# Substitutions in an antibody against a bacterial thiamine-binding domain protein

The target is a bacterial thiamine-binding protein domain-containing protein.

Target sequence: MSAMAFVSITPLGDGESVSCYVSRAVKVIKESGLEWQLTPMGTIIEGDRLEDVLAVINKASEILEECNRLSISIKIDYRRDRAGGLDKKVKSVLEKL

Starting antibody Fv, numbered sequentially along each chain: VH: EVQLVQSGAEVKKPGSSVKVSCKASGGSERSFVLSWVRQAPGQGLEWMGGIITFLGKINYAQKFQGRVTITADESTSTAYMELSSLRSEDTAVYYCARRVFERGTVNRSLWSWGQGTLVTVSS VL: NFMLTQPHSVSESPGKTVTISCTRSSGSIGSNLVYWYQQRPGSAPTTVIYRDDERPSGVPDRFSGSIDSSSNSASLTISGLKTEDEADYYCQSYDSSTTNWVFGGGTKLTVL

Backbone model:
């Protein structure tokens, strides 16, 4: 079983660089102890349980407390019959090219 | 590289308690995921419980529920396992195993093990 | 809530290949990541395979891991056997609902 989330947290209406806020949110994800991968379009998080992944995303949004408005996009692939999707899905596709 | 150092061997009487520590040094993250595993003489590995400090979540194996307490101190990078109401069958080597990440574009995790702590329960 | 079953012992000659099986009793072997640990006498376990088939830095490429959905098992394969490979080997996975660890019973590898 695994929950794999593709998450993007975007502050709205701020004058500061978006990369600064992204770095702070990614640091929270890194410190969570869940498996993760930074991508150009967002961050992938994988955990054994959906609730743990969602709790990490919530904490990442909380660290941006000075932001009055956040746009958060989350797509979740929740597999009860499979684990290790973070790199195995890419590996499976590459093997079929 | 993360190094795990556990507290020294202990000799205990039945009915008493033991508290084993596991301290990480070198490059470790503030929050951590850690499990406690024991091995009785000549036997296999037996999971006792684990902690996710970031989420404040603690899980115990049902066999040890009510006798084991796992705690952690993120400021010292140390985890503790306390086992109460000791019996002779609790004689074992007690290991901690901490999740560590290998460097790369995908942050993959594996378990790094402490050296083990021998706890002997005898009258 | 499942068991992982390993053979009690396996043996093979230096230079040959051995495979140690780890069969899951209920639910799919692919549902949770499988890890393999080597434990030499008097020593702590060390990870030789993680995430089903990945090797930590420093583990020789003659060690490999695989998953077989049809037999509902994981396997550790050691090619080019060396006498220093003589050890106990444990597979480990997780219970999906609790994240509790589940260990196999262990396999004693003898290199004759």

All structures and binding effects here are computed rather than measured, so they may be mistaken.

## The heavy-chain loops

The first mutant combines heavy E29→N in CDR-H1 with heavy F54→Y in CDR-H2. The glutamate forms a salt bridge with target K30 but lies near target E31, while the phenylalanine rests against target V28, S32, V56 and K59.

This is a poorer predicted binder, so the starting design remains the parent, the design to beat. The mutant cannot be placed reliably on the target, which leaves the cause open.

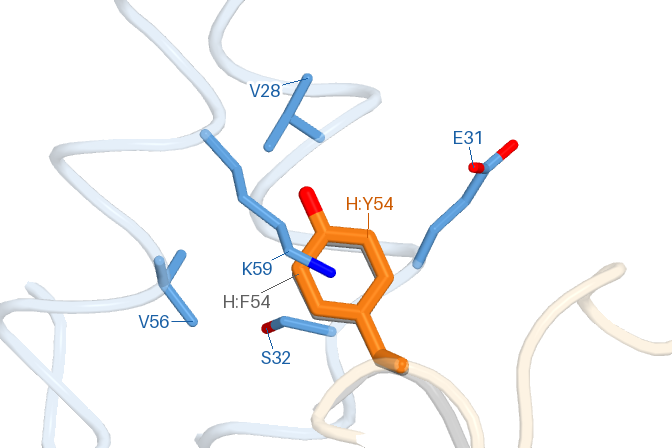
Heavy F54→Y beside target V28, S32, V56 and K59, with the old side chain gray, the new one orange and the target residues blue. Each close-up shows one of several predicted models, with close polar atoms joined by dashes; a bond that most other predictions lack is treated as absent in the text.

Next come heavy R99→K and T105→L, both in CDR-H3. The arginine hydrogen-bonds to the backbone of target G33, and the threonine only grazes target Q37.

The pair is predicted to stabilize the complex and is carried forward. Lysine keeps the backbone bond, and leucine brushes target W36 and Q37. Heavy E29 also loses its like-charge approach to target E31, which may help, but neither substitution can be singled out.

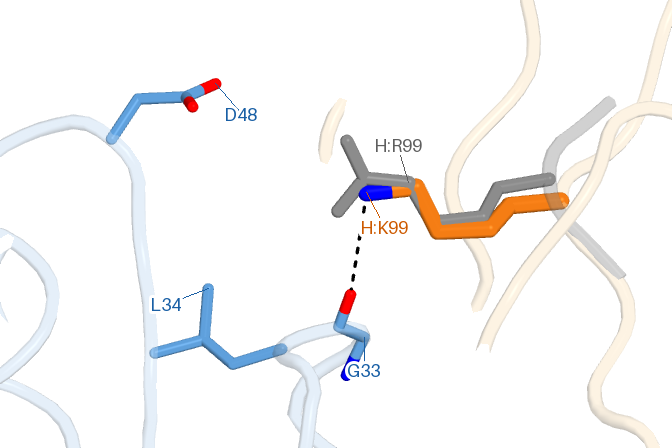
Heavy R99→K with target G33, L34 and D48.

Heavy V106→T puts a hydroxyl in place of a methyl on a CDR-H3 side chain that leans on target Q37.

Predicted binding is essentially unchanged, and valine stays. Threonine holds the same contact, probably because it shares valine's branched shape, and heavy R108 gains a hydrogen bond to target Q37 without evident benefit.

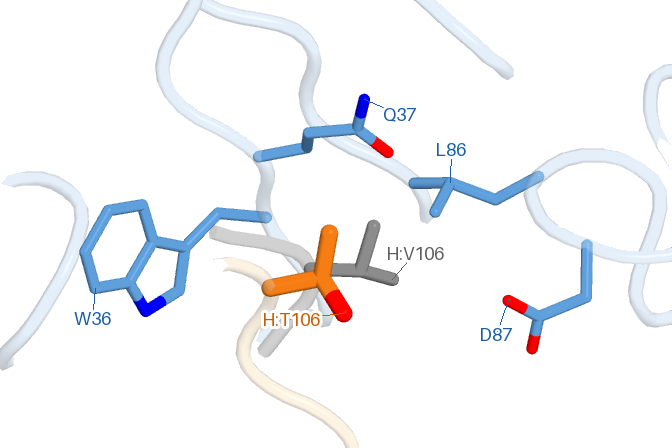
Heavy V106→T among target W36, Q37, L86 and D87.

Heavy I52→N in CDR-H2 is paired with the reversion heavy L105→T. Both old residues make only glancing contact, isoleucine with target S32 and leucine with target W36 and Q37.

The mutant is expected to be a stronger binder and becomes the parent. Asparagine hydrogen-bonds to the backbone of target S32, threonine has no lasting contact, and heavy F101 now reaches target W36. The new bond is a plausible contributor, though it is not tested alone.

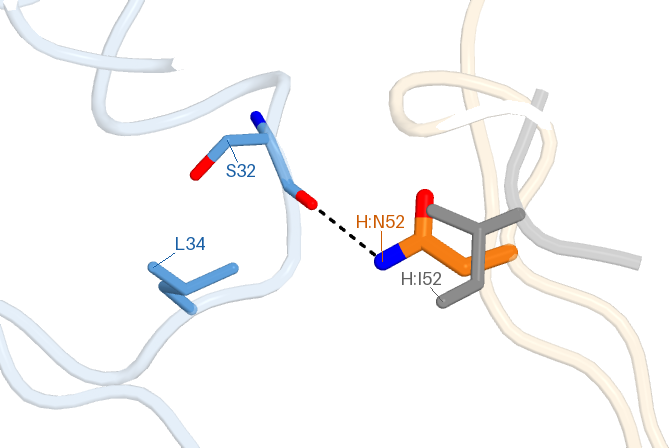
Heavy I52→N next to target S32 and L34.

The following mutant carries heavy S31→Y in CDR-H1 and heavy L55→G in CDR-H2. Serine just skims target E31, whereas leucine lies against target D52.

Together they are predicted to destabilize the complex greatly, and both are dropped. Tyrosine does settle against target E31, but glycine has no side chain to replace the leucine contact. The salt bridge from heavy E29 to target K30 and the bond from heavy N52 to target S32 also disappear, suggesting that both loops are disturbed.

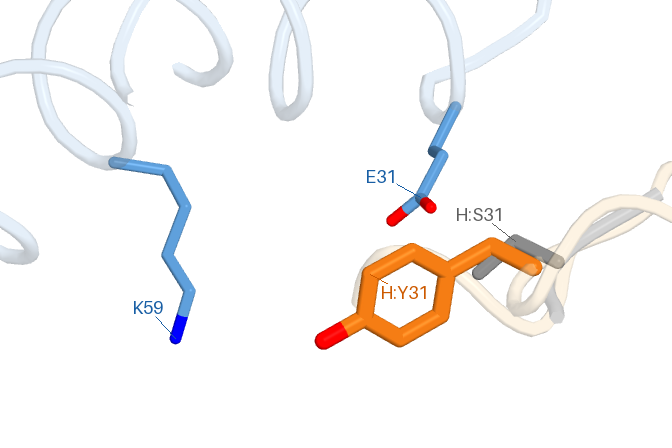
Heavy S31→Y with target E31 and K59.

Heavy F54→L is made alone. In this parent, the ring lies across target V28, E31, S32, V56 and K59, all in helices.

A weaker binder is expected, so phenylalanine is retained. Leucine keeps only target V28 and S32, and contacts gained elsewhere do not compensate. Being hydrophobic is apparently insufficient here, since the smaller side chain does not span the patch.

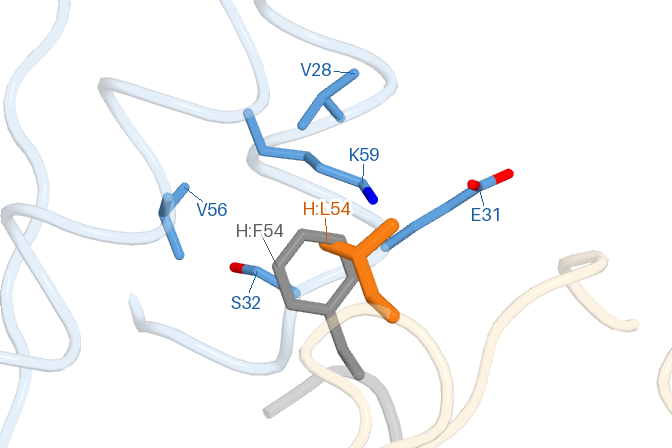
Heavy F54→L against target V28, E31, S32, V56 and K59.

Heavy N52→R, R103→Y and S109→A arrive together. Asparagine bonds to the backbone of target S32. In CDR-H3, the arginine has no steady partner, and the serine hydrogen-bonds to target E35 through both backbone and side chain.

The result is a better predicted binder and the new parent. Heavy R52 forms a salt bridge with target D52, and heavy Y103 rests on target K30 and W36. Heavy A109 keeps the backbone bond and sits against target E35. Giving an idle position an aromatic contact could outweigh the loss of the heavy E29 salt bridge to target K30.

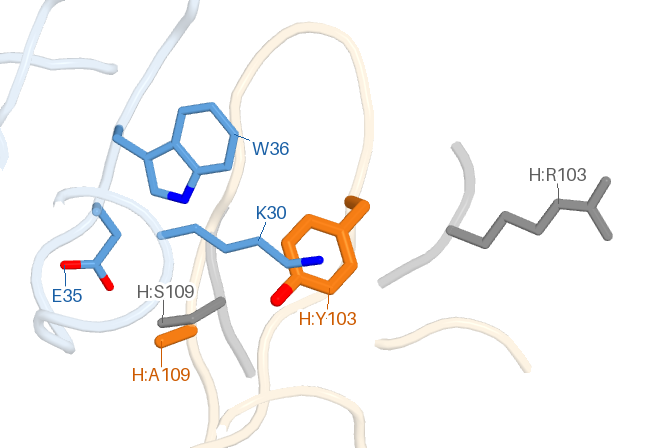
Heavy S109→A and R103→Y with target K30, E35 and W36.

Heavy R52→N then reverses one of those substitutions, at the residue that pairs with target D52.

The complex is predicted to be about as stable, and the parent keeps arginine. Asparagine makes no salt bridge and only brushes target S32. The preceding gain therefore probably comes from heavy Y103, heavy A109 or both.

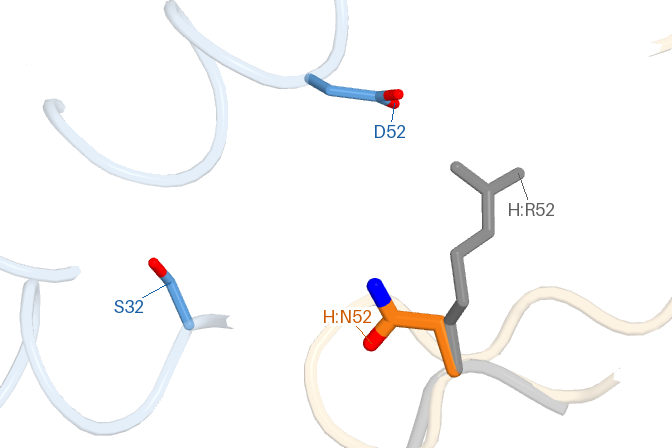
Heavy R52→N near target S32 and D52.

## Heavy-chain aromatics and the light-chain loops

Heavy F101→L in CDR-H3 is combined with light D53→K in CDR-L2. The phenylalanine covers target G33, L34 and E35, where a loop runs into a strand, and the aspartate forms a salt bridge with target K91.

This mutant is expected to be a much weaker binder and is set aside. Leucine makes only faint contacts, while lysine brings a positive charge up to target K91. Looser packing and charge repulsion are both likely costs, in unknown proportion.

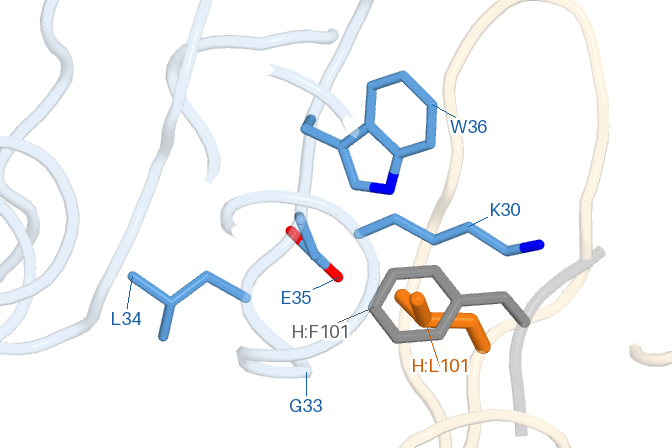
Heavy F101→L over target K30, G33, L34, E35 and W36.

Another mutant joins heavy F54→H to light G30→W in CDR-L1. Here the phenylalanine touches target V28, E31, S32 and K59, and the glycine shares a backbone hydrogen bond with target A83.

The substitutions are predicted to destabilize the complex severely, so the parent stands. Histidine retains only target S32 and K59. Tryptophan preserves the backbone bond and adds contact with target K88. A polar ring may suit the patch around target V28 poorly, though replacing glycine with so much bulk could also strain the light-chain loop.

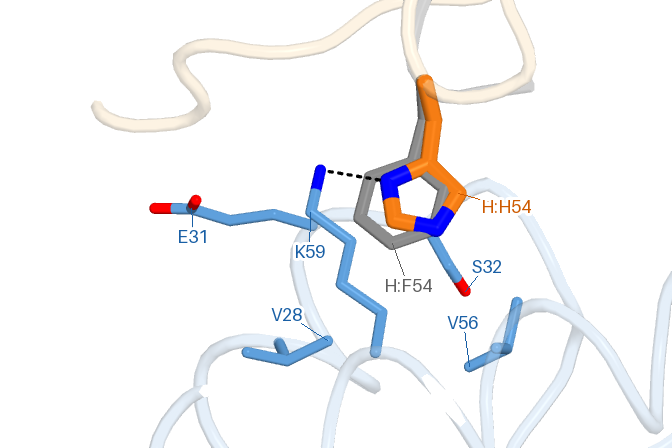
Heavy F54→H facing target V28, E31, S32, V56 and K59.

Light E54→N removes a charge from CDR-L2. The glutamate has mixed surroundings, forming a salt bridge with target K91 while sitting close to the acidic target D87.

This substitution is predicted to stabilize the complex and joins the parent. Asparagine only skims target D87, and other contacts are unchanged. Relief from repulsion seems to be worth more than the lost bridge, perhaps because light D53 already pairs with target K91.

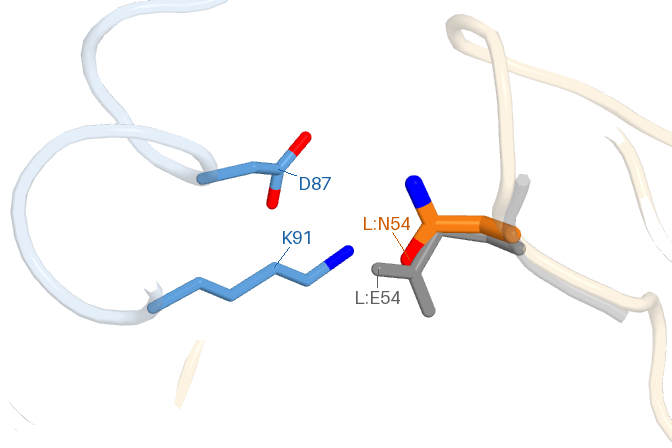
Light E54→N with target D87 and K91.

## CDR-H3, CDR-L3 and CDR-H2

Heavy V106→G comes with light T99→N in CDR-L3. Valine now contacts both Q37 and L86 of the target, while threonine lies at the fringe of target D48 and R49.

The mutant is a poorer predicted binder and is not kept. Asparagine is as peripheral as threonine was, but glycine gives up target L86 and merely grazes target W36, Q37 and L38. Heavy F101 also loses target L34. Lost CDR-H3 packing is the likelier cause, despite new contacts from heavy R108.

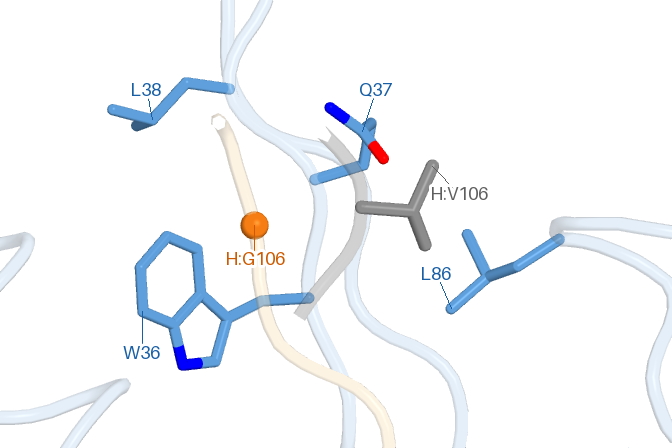
Heavy V106→G beside target W36, Q37, L38 and L86.

Next are heavy K57→T in CDR-H2 and light S96→V in CDR-L3. Lysine forms salt bridges with target E51 and D52 but sits near the positive target R49, to which the serine's backbone hydrogen-bonds.

Binding is expected to stay about level, and the parent is unchanged. Threonine has no steady contact, valine just reaches target M1 and R49, and light positions 96 and 97 both lose their bonds to target R49. Removing a repulsion may offset these losses, or the polar contacts may simply be worth little.

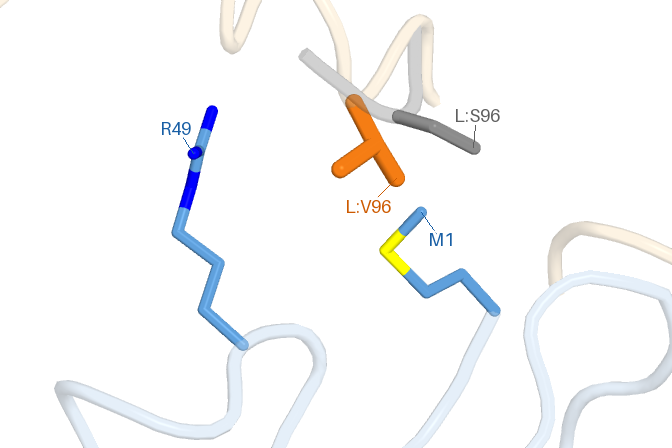
Light S96→V near target M1 and R49.

Heavy F101→H is now tried together with heavy V106→G and light T99→N. In the parent, phenylalanine lies along target G33, L34 and E35, valine meets target Q37 and L86, and threonine brushes target D48 and R49.

A far weaker binder is expected, and none of the substitutions is carried on. All the new residues make only marginal contact, and heavy Y103 loses target K30. Because the other two substitutions cost less without it, histidine probably adds its own penalty by giving up the phenylalanine's packing.

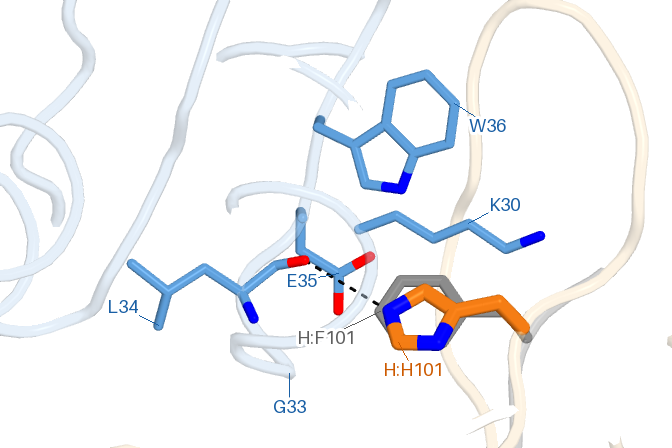
Heavy F101→H with target K30, G33, L34, E35 and W36.

Heavy R52→K keeps the positive charge of the residue that bridges to target D52.

It is predicted neither to stabilize nor to destabilize the complex appreciably, so arginine remains. Lysine finds no lasting partner. As with asparagine, this suggests that the bridge adds little, perhaps because water solvates those charges about as well.

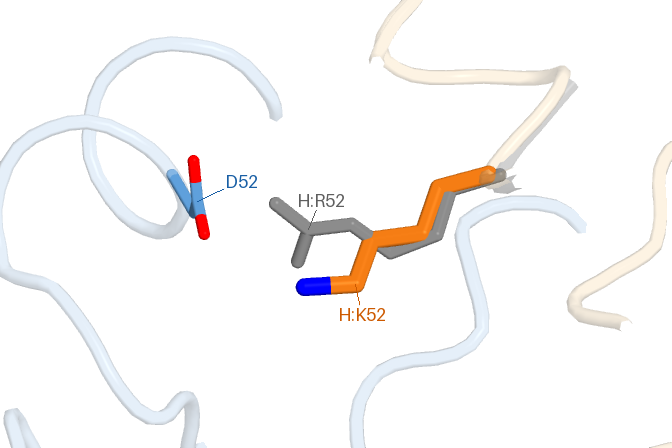
Heavy R52→K opposite target D52.

Heavy L55→I and V106→T both roughly preserve size. Leucine rests on target D52, and valine on target Q37 and L86.

The combination is expected to be a weaker binder and is dropped. Isoleucine scarcely reaches target D52, and threonine keeps target Q37 but loses target L86. Threonine's earlier neutrality points toward isoleucine's different branching, but valine in that earlier parent had no contact with target L86 to lose, so either substitution could contribute.

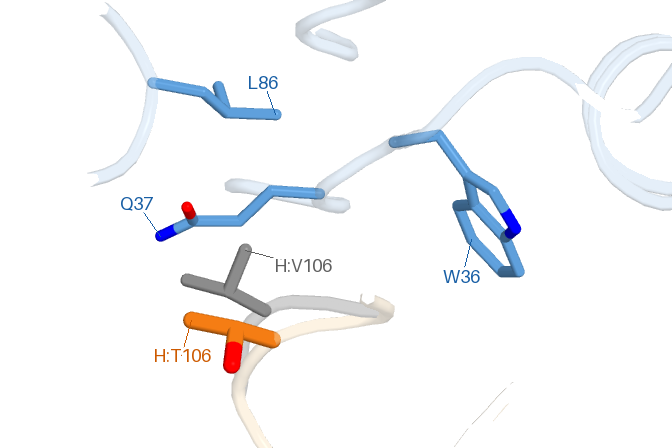
Heavy V106→T alongside target W36, Q37 and L86.

## The whole interface

The best design is the parent established by light E54→N, which also carries heavy I52→R, R99→K, R103→Y and S109→A relative to the start. It is a far better predicted binder than the starting design, and its interface is modelled with confidence.

Final sequence: VH: EVQLVQSGAEVKKPGSSVKVSCKASGGSERSFVLSWVRQAPGQGLEWMGGIRTFLGKINYAQKFQGRVTITADESTSTAYMELSSLRSEDTAVYYCARKVFEYGTVNRALWSWGQGTLVTVSS VL: NFMLTQPHSVSESPGKTVTISCTRSSGSIGSNLVYWYQQRPGSAPTTVIYRDDNRPSGVPDRFSGSIDSSSNSASLTISGLKTEDEADYYCQSYDSSTTNWVFGGGTKLTVL

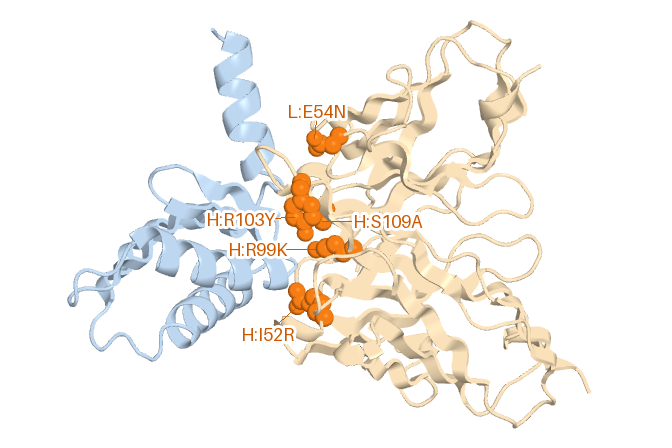
The final complex, with the target pale blue, the binder pale orange and side chains that differ from the start as orange spheres.

The predictions favor broad nonpolar rings at heavy 54, across the target's helical patch around V28 and V56, and at heavy 101, over target G33 to E35. They also favor tyrosine at heavy 103 together with alanine at heavy 109, and aliphatic packing from heavy L55 and V106, although most of that evidence comes from combined substitutions. Backbone hydrogen bonds from heavy N107 to target W36 and from light G30 to target A83 accompany this packing.

In CDR-L2, the preferred design has light R51 facing target E35, E46 and D87, light D52 and D53 facing target K88 and K91, and a neutral residue at light 54. The salt bridges from heavy 52 and 57 appear dispensable. The predictions argue against leucine or histidine in place of either phenylalanine, glycine at the aliphatic positions, and like charges beside target D87 or K91.